The target is the RNA polymerase sigma-70 region 2 domain-containing protein from bacterium HR14.

Target sequence: MDIGVELLETLERLFERAKRICLKKGLNEQDAEDCAAEVRLHLLLHLQRGGLISYAYFLHVLRGCLADFWNSQLPTVPLEVADLCGGGSHSPSWN

Starting binder sequence: PLSPDEQIEQRSIAITAMYEEGLRFLEENGLATEENIKAVTLTMIRLQNKVIDAADAVEAARQ

Co-folded model of the target and the binder:
Amino acid sequence: MDIGVELLETLERLFERAKRICLKKGLNEQDAEDCAAEVRLHLLLHLQRGGLISYAYFLHVLRGCLADFWNSQLPTVPLEVADLCGGGSHSPSWN
Amino acid sequence: PLSPDEQIEQRSIAITAMYEEGLRFLEENGLATEENIKAVTLTMIRLQNKVIDAADAVEAARQ
């Protein structure tokens, strides 16, 4: 019974998959690496709490990390604009 | 209809549900020994890796 070995191999596979997905979605190499590392941290914390890693849970985490990345890419309102536009409805990056 | 990606995600969810039911079965029947829990957990991990294999196959087919 090598559960620890199996989990480490699964984590490595998921890290590489997260990186490939990020690259396909347009992140550069460094950002894809950073996002995949963030996913890995979430999965490790999940395991520490007694949770189990599933592909569906990995996707849930990855979607969150990608959303955080894309939100960090929104233009910053200059200081001379006294009020930051609330919510995504005012962002010029509406899709 | 579900896309291939969505079908794979649903398979992962179903495997997790079966794992949880398996653990509940062990608990309810006094069979939740460390050995039995490890065996069921290892099976779940291996099934999730087969789901990752399926995801890789779908990705490869799109190339």

All structures and effects described here come from computational prediction, and none has been measured.

The first round combines K38R and D53Y in the binder's second helix, where K38 rests against target I3 and D53 forms a salt bridge with target R13. Following these mutations, the complex is predicted to be much less stable. R38 still meets I3, but Y53 offers R13 only packing and a hydrogen bond, and binder N49 loses its hydrogen bonds to that arginine. The missing charge is a plausible cause, although the two mutations are not separated.

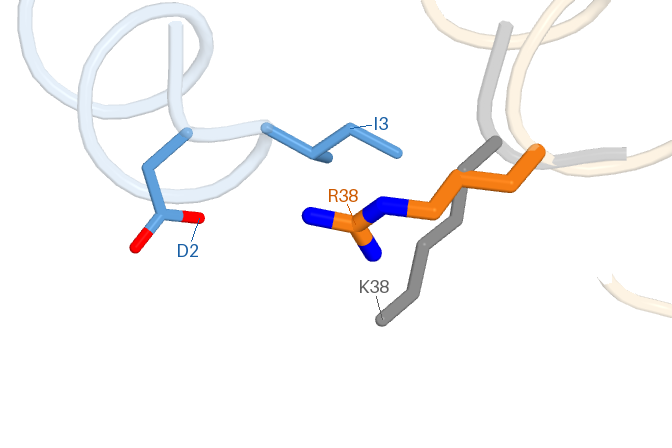
K38R beside target D2 and I3, with the old side chain gray, the new one orange and target residues blue. Throughout, dashed lines are the polar contacts of just the one model drawn; some don't hold up in repeat predictions, and the text doesn't count them.

I13V shortens a first-helix residue that lies against target A56. The binder ends up with about the same predicted affinity. Valine hardly reaches A56, suggesting that this contact contributes little. The starting design remains the parent.

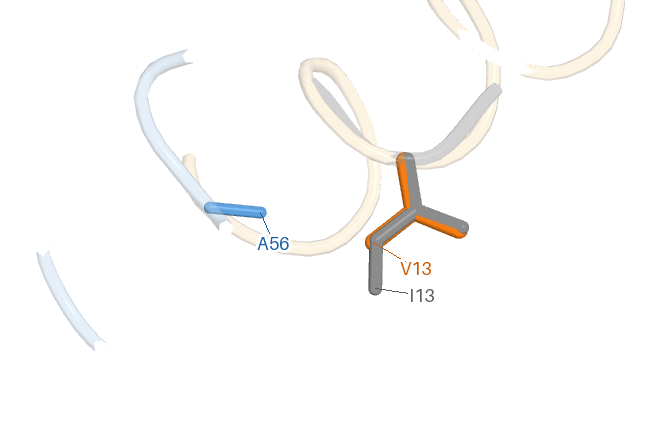
I13V beside target A56.

K38F puts an aromatic ring in place of the lysine touching target I3. This variant is expected to show binding on par with the parent and is not retained. Phenylalanine also leans on I3, so the contact seems to need only a nonpolar surface, which the lysine's carbon chain already supplies.

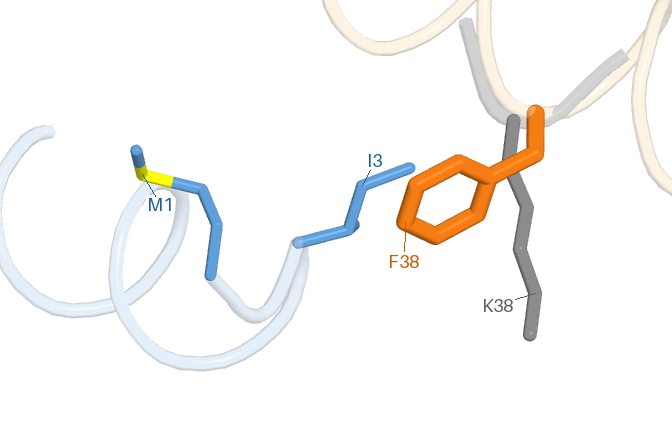
K38F beside target M1 and I3.

The next round pairs A39G, at a position without lasting target contact, with D53E, which lengthens the acid bridging to target R13. The variant is predicted to bind less avidly than the parent. G39 stays out of contact, E53 only grazes R13, and the salt bridges from binder D56 to R13 and binder E59 to target R17 disappear. The longer acid may fit poorly, and glycine may also weaken the helix.

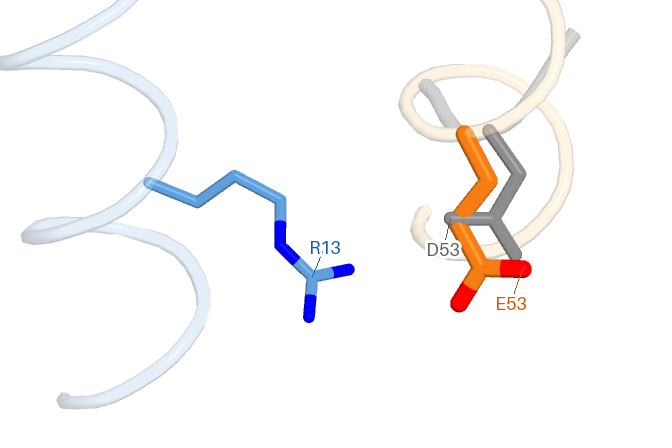
D53E beside target R13.

E20L and R62E alter one residue in each helix, neither in steady contact with the target. Following this pair, the modelled complex is more stable, and the variant becomes the parent. L20 packs against target L52, which binder M44 ceases to touch, while E62 forms a salt bridge with target K24. The backbone of binder A55 also gains a hydrogen bond to target R17. A leucine suits a hydrophobic neighbor and an acid suits a basic one, so either mutation could be responsible.

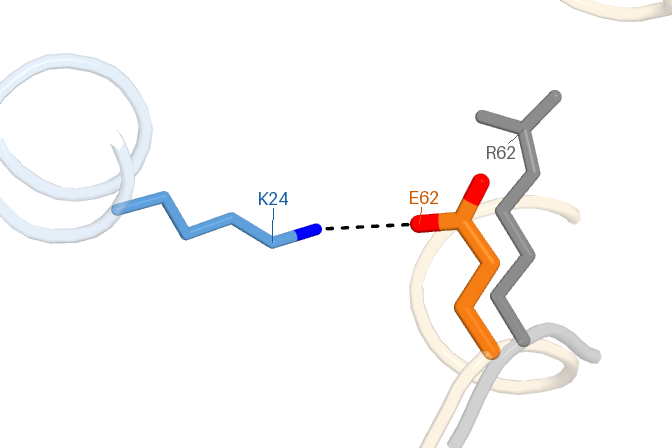
R62E beside target K24.

D53S and E59Q neutralize two binder acids, the first paired with target R13 and the second with target R17 and R20. The binder ends up with far weaker predicted binding. S53 hydrogen-bonds to R13 and Q59 to R17, but their salt bridges are gone. Neutral polar groups appear to be poor substitutes for charge on this arginine-rich surface.

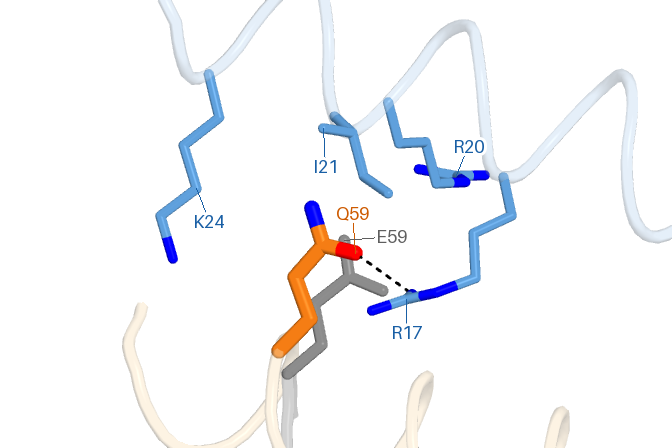
E59Q among target R17, R20, I21 and K24.

E9M and N49D come next. Binder E9 lies against target A56 and L59 and bridges to R63, while binder N49 hydrogen-bonds to target T10 and R13. The variant is expected to show much weaker binding than the parent. M9 preserves the packing without the salt bridge. D49 keeps its bond to T10 and its backbone bond to R13, but brings a negative charge close to target E6. Both the lost attraction and the new repulsion may contribute.

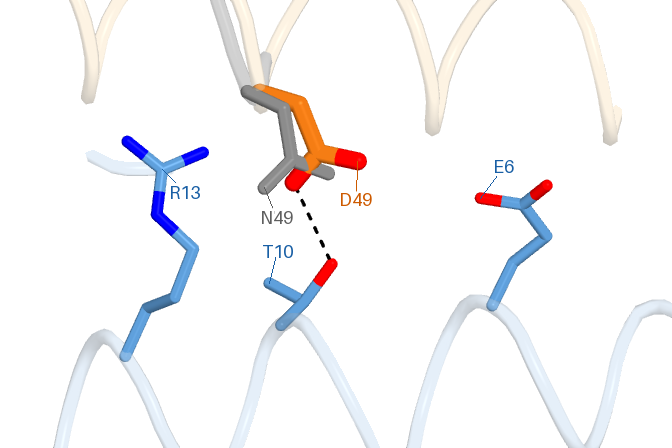
N49D among target E6, T10 and R13.

D5T changes a residue near the binder's N-terminus that makes no persistent contact. The variant is predicted to bind the target less avidly than the parent. T5 makes no steady contact either, yet the distant bridge from binder E62 to target K24 is lost. The local contacts do not explain this result.

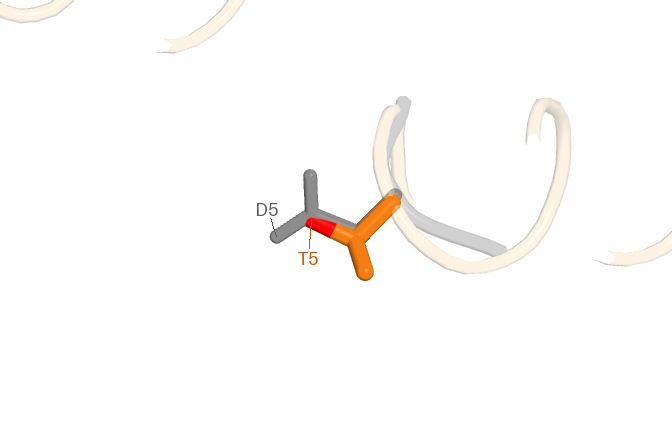
D5T, with no target residue close enough to be drawn.

I45R and A55W enlarge two second-helix residues. I45 sits against target E6 and L7, while A55 touches target Y55 and bonds to target R17 through its backbone. Following these mutations, the complex is predicted to be far less stable. No reliable binding arrangement emerges, so new contacts cannot be assigned. A charge beside L7, or a bulky ring where alanine fitted, might prevent the helix from seating.

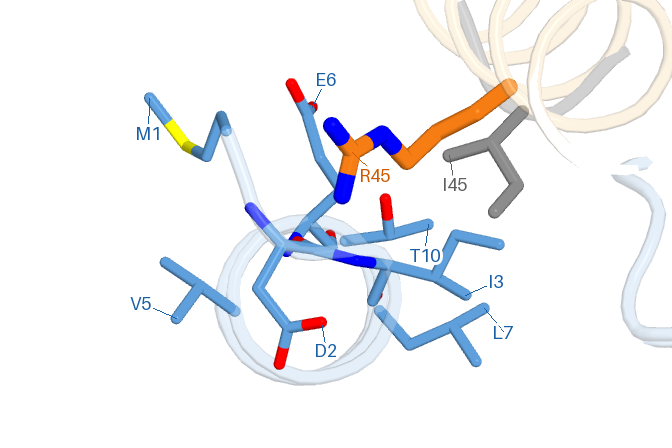
I45R, laid onto the parent's pose, among target M1, D2, I3, V5, E6, L7 and T10.

Y19H replaces a ring that rests on target L52, and is accompanied by D53E at the binder's bridge to target R13. Here the binder is expected to end up binding worse. H19 still touches L52, and this time E53 does form the bridge. However, as in the earlier D53E variant, R13 loses its links to binder D56 and the backbone of binder N49. The recurrence suggests that aspartate's shorter reach lets several partners share the arginine, though histidine may carry its own cost.

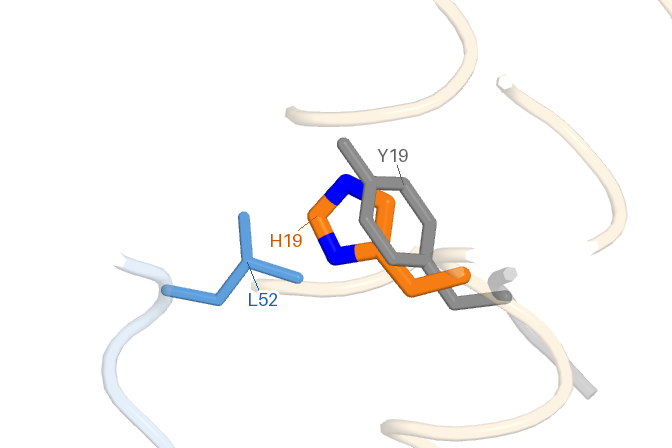
Y19H beside target L52.

I13V, trimming the isoleucine against target A56, is now tried on the parent carrying L20 and E62. Its computed binding is on par with that parent, which is kept. Valine again makes only marginal contact with A56, supporting a minor role for this packing.

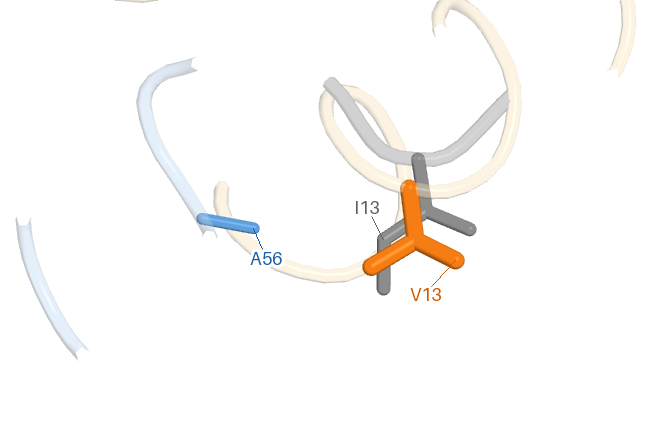
I13V beside target A56.

V51R replaces a small hydrophobic residue that packs against target Y55. The variant is predicted to bind far less avidly than the parent. R51 still touches the ring and binder M44 regains target L52, but the backbone of binder N49 loses its bond to target R13. The contacts explain the size of the drop only partly. A long cation may be hard to accommodate here, particularly against an already basic surface.

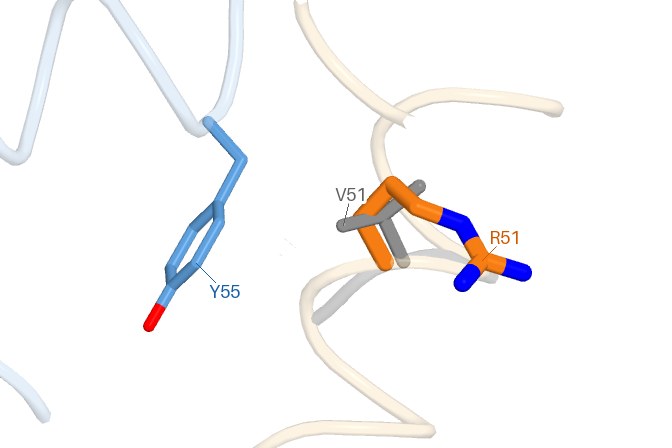
V51R beside target Y55.

R46K and E59Q alter the binder's salt bridges to target E6 and to target R17 and R20, respectively. Following both mutations, the computed complex is less stable. K46 keeps its charge but has no steady partner, perhaps because lysine lacks arginine's reach and broad hydrogen-bonding head. Q59 again retains only a hydrogen bond to R17. Either loss could account for the decline.

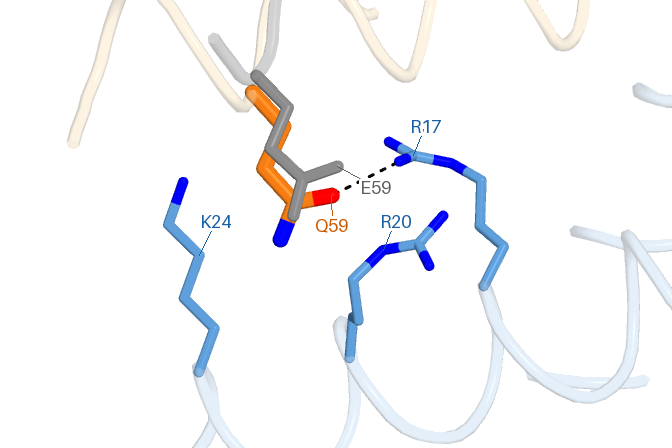
E59Q among target R17, R20 and K24.

I52Q and D56Q introduce two glutamines. Binder I52 packs against target R13 and L14, and binder D56 bridges to target R13, R17 and R20. With this pair, the binder ends up binding much worse in the prediction. Q52 bonds to the backbone of R13 and touches R13 and target Y55, but leaves L14, while Q56 merely rests against R17. Binder A55 and E62 also lose their polar links. The new hydrogen bond apparently cannot repay the lost hydrophobic contact and charge pairing.

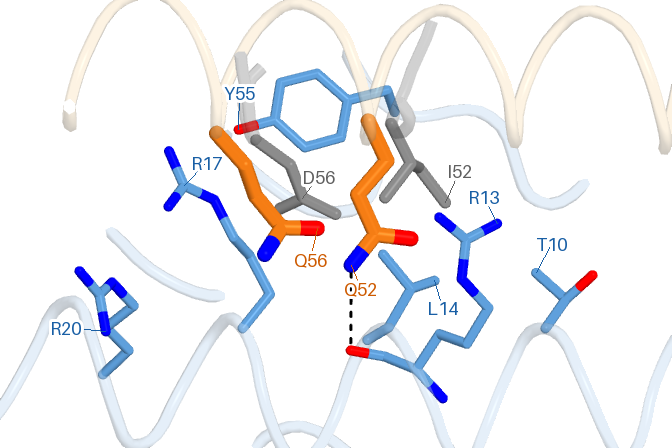
I52Q and D56Q among target T10, R13, L14, R17, R20 and Y55.

E9Q removes the charge from the glutamate that touches target A56 and L59 and pairs with R63. This variant is expected to show weaker binding than the parent. Q9 has nearly the same shape and keeps both packing contacts, losing only the salt bridge. This is the cleanest indication that the charge at binder position 9 matters.

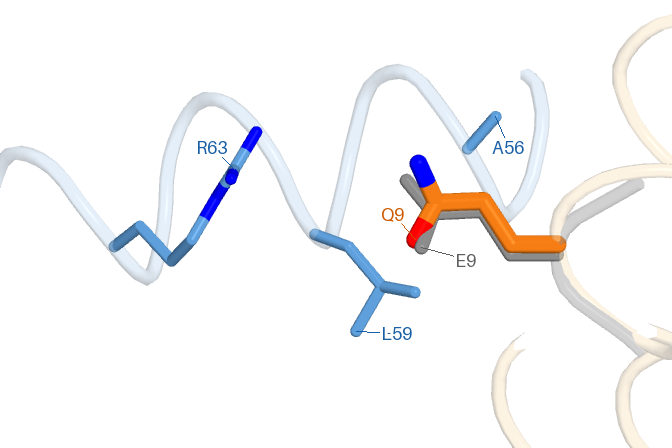
E9Q among target A56, L59 and R63.

D53G and D56Q remove both binder aspartates that engage target R13, with D56 also serving R17 and R20. The variant is predicted to bind far less avidly than the parent. G53 scarcely meets R13, Q56 offers it only a hydrogen bond, and binder A55 loses its backbone bond to R17. The arginine cluster probably depends on these acids, although glycine may additionally loosen the helix.

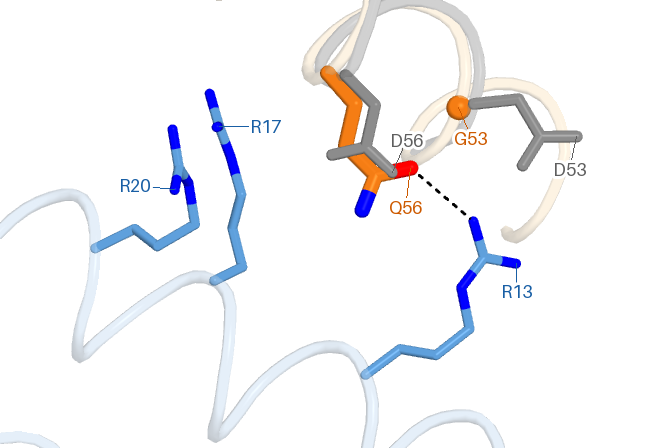
D56Q and D53G among target R13, R17 and R20.

E9N places a shorter amide at the binder's contact with target A56, L59 and R63. Following this mutation, the complex is predicted to be less stable. N9 forms no salt bridge and only brushes A56 and L59, and the bridge from binder E62 to target K24 also disappears. As with methionine and glutamine, the absent negative charge is the likely common factor.

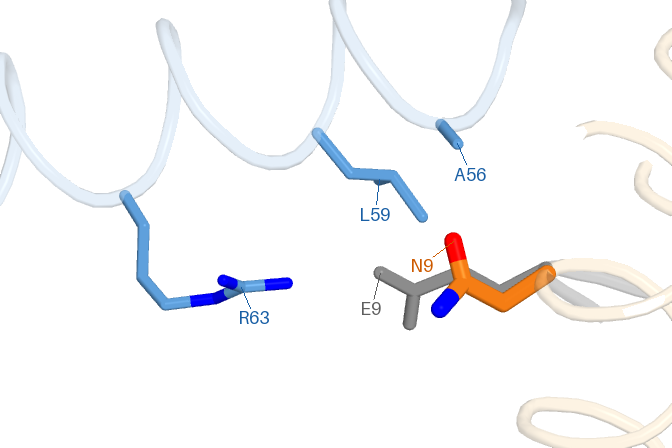
E9N among target A56, L59 and R63.

M44Y replaces a methionine that only skims target loop residues I53 and S54. The binder ends up with better predicted binding, and the mutation is retained. Y44 packs against I53 and hydrogen-bonds to its backbone. Tyrosine probably suits this loop because its ring covers a hydrophobic side chain while its hydroxyl can reach an exposed main-chain group.

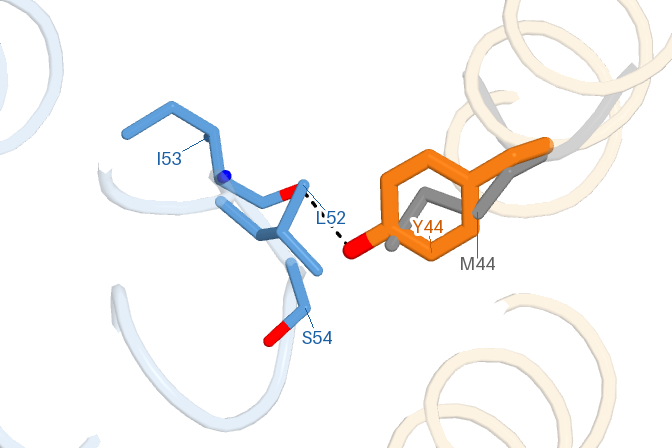
M44Y beside target L52, I53 and S54.

The best design overall carries E20L, R62E and M44Y. It has a confidently modelled interface and is predicted to bind far better than the starting design.

Final binder sequence: PLSPDEQIEQRSIAITAMYLEGLRFLEENGLATEENIKAVTLTYIRLQNKVIDAADAVEAAEQ

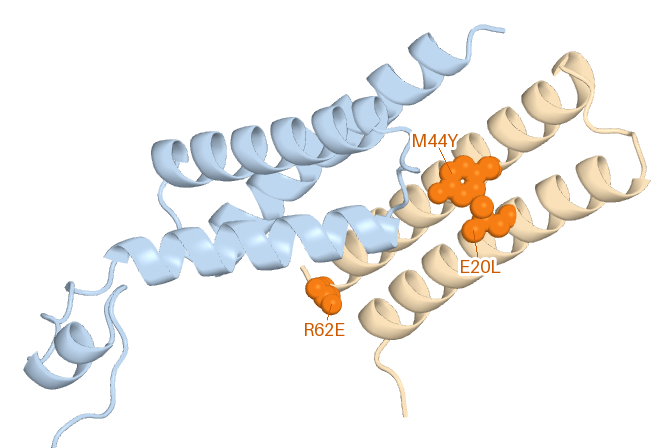
The final complex, with the target pale blue, the binder pale orange and the side chains that differ from the start as orange spheres.

Against this target, the predictions favor an acidic stretch on the binder's second helix. D53, D56, E59 and E62 face target R13, R17, R20 and K24, with aspartate preferred at 53. Binder E9 supplies a further acid for target R63. Near target E6 the preference reverses, favoring arginine at binder position 46 and neutral asparagine at 49, although most of these preferences rest on paired mutations.

The predictions also favor compact nonpolar residues at binder positions 45, 51, 52 and 55, covering target L7, L14 and Y55. The target's L52 and I53 loop is well served by binder Y19, L20 and especially Y44, whose benefit is shown in isolation. Binder positions 13 and 38 tolerate some variation, whereas D5 is best left alone despite its lack of contact. The changes to avoid are neutralizing the interface acids, placing negative charge beside target E6, and putting long charged or bulky side chains at the compact nonpolar positions.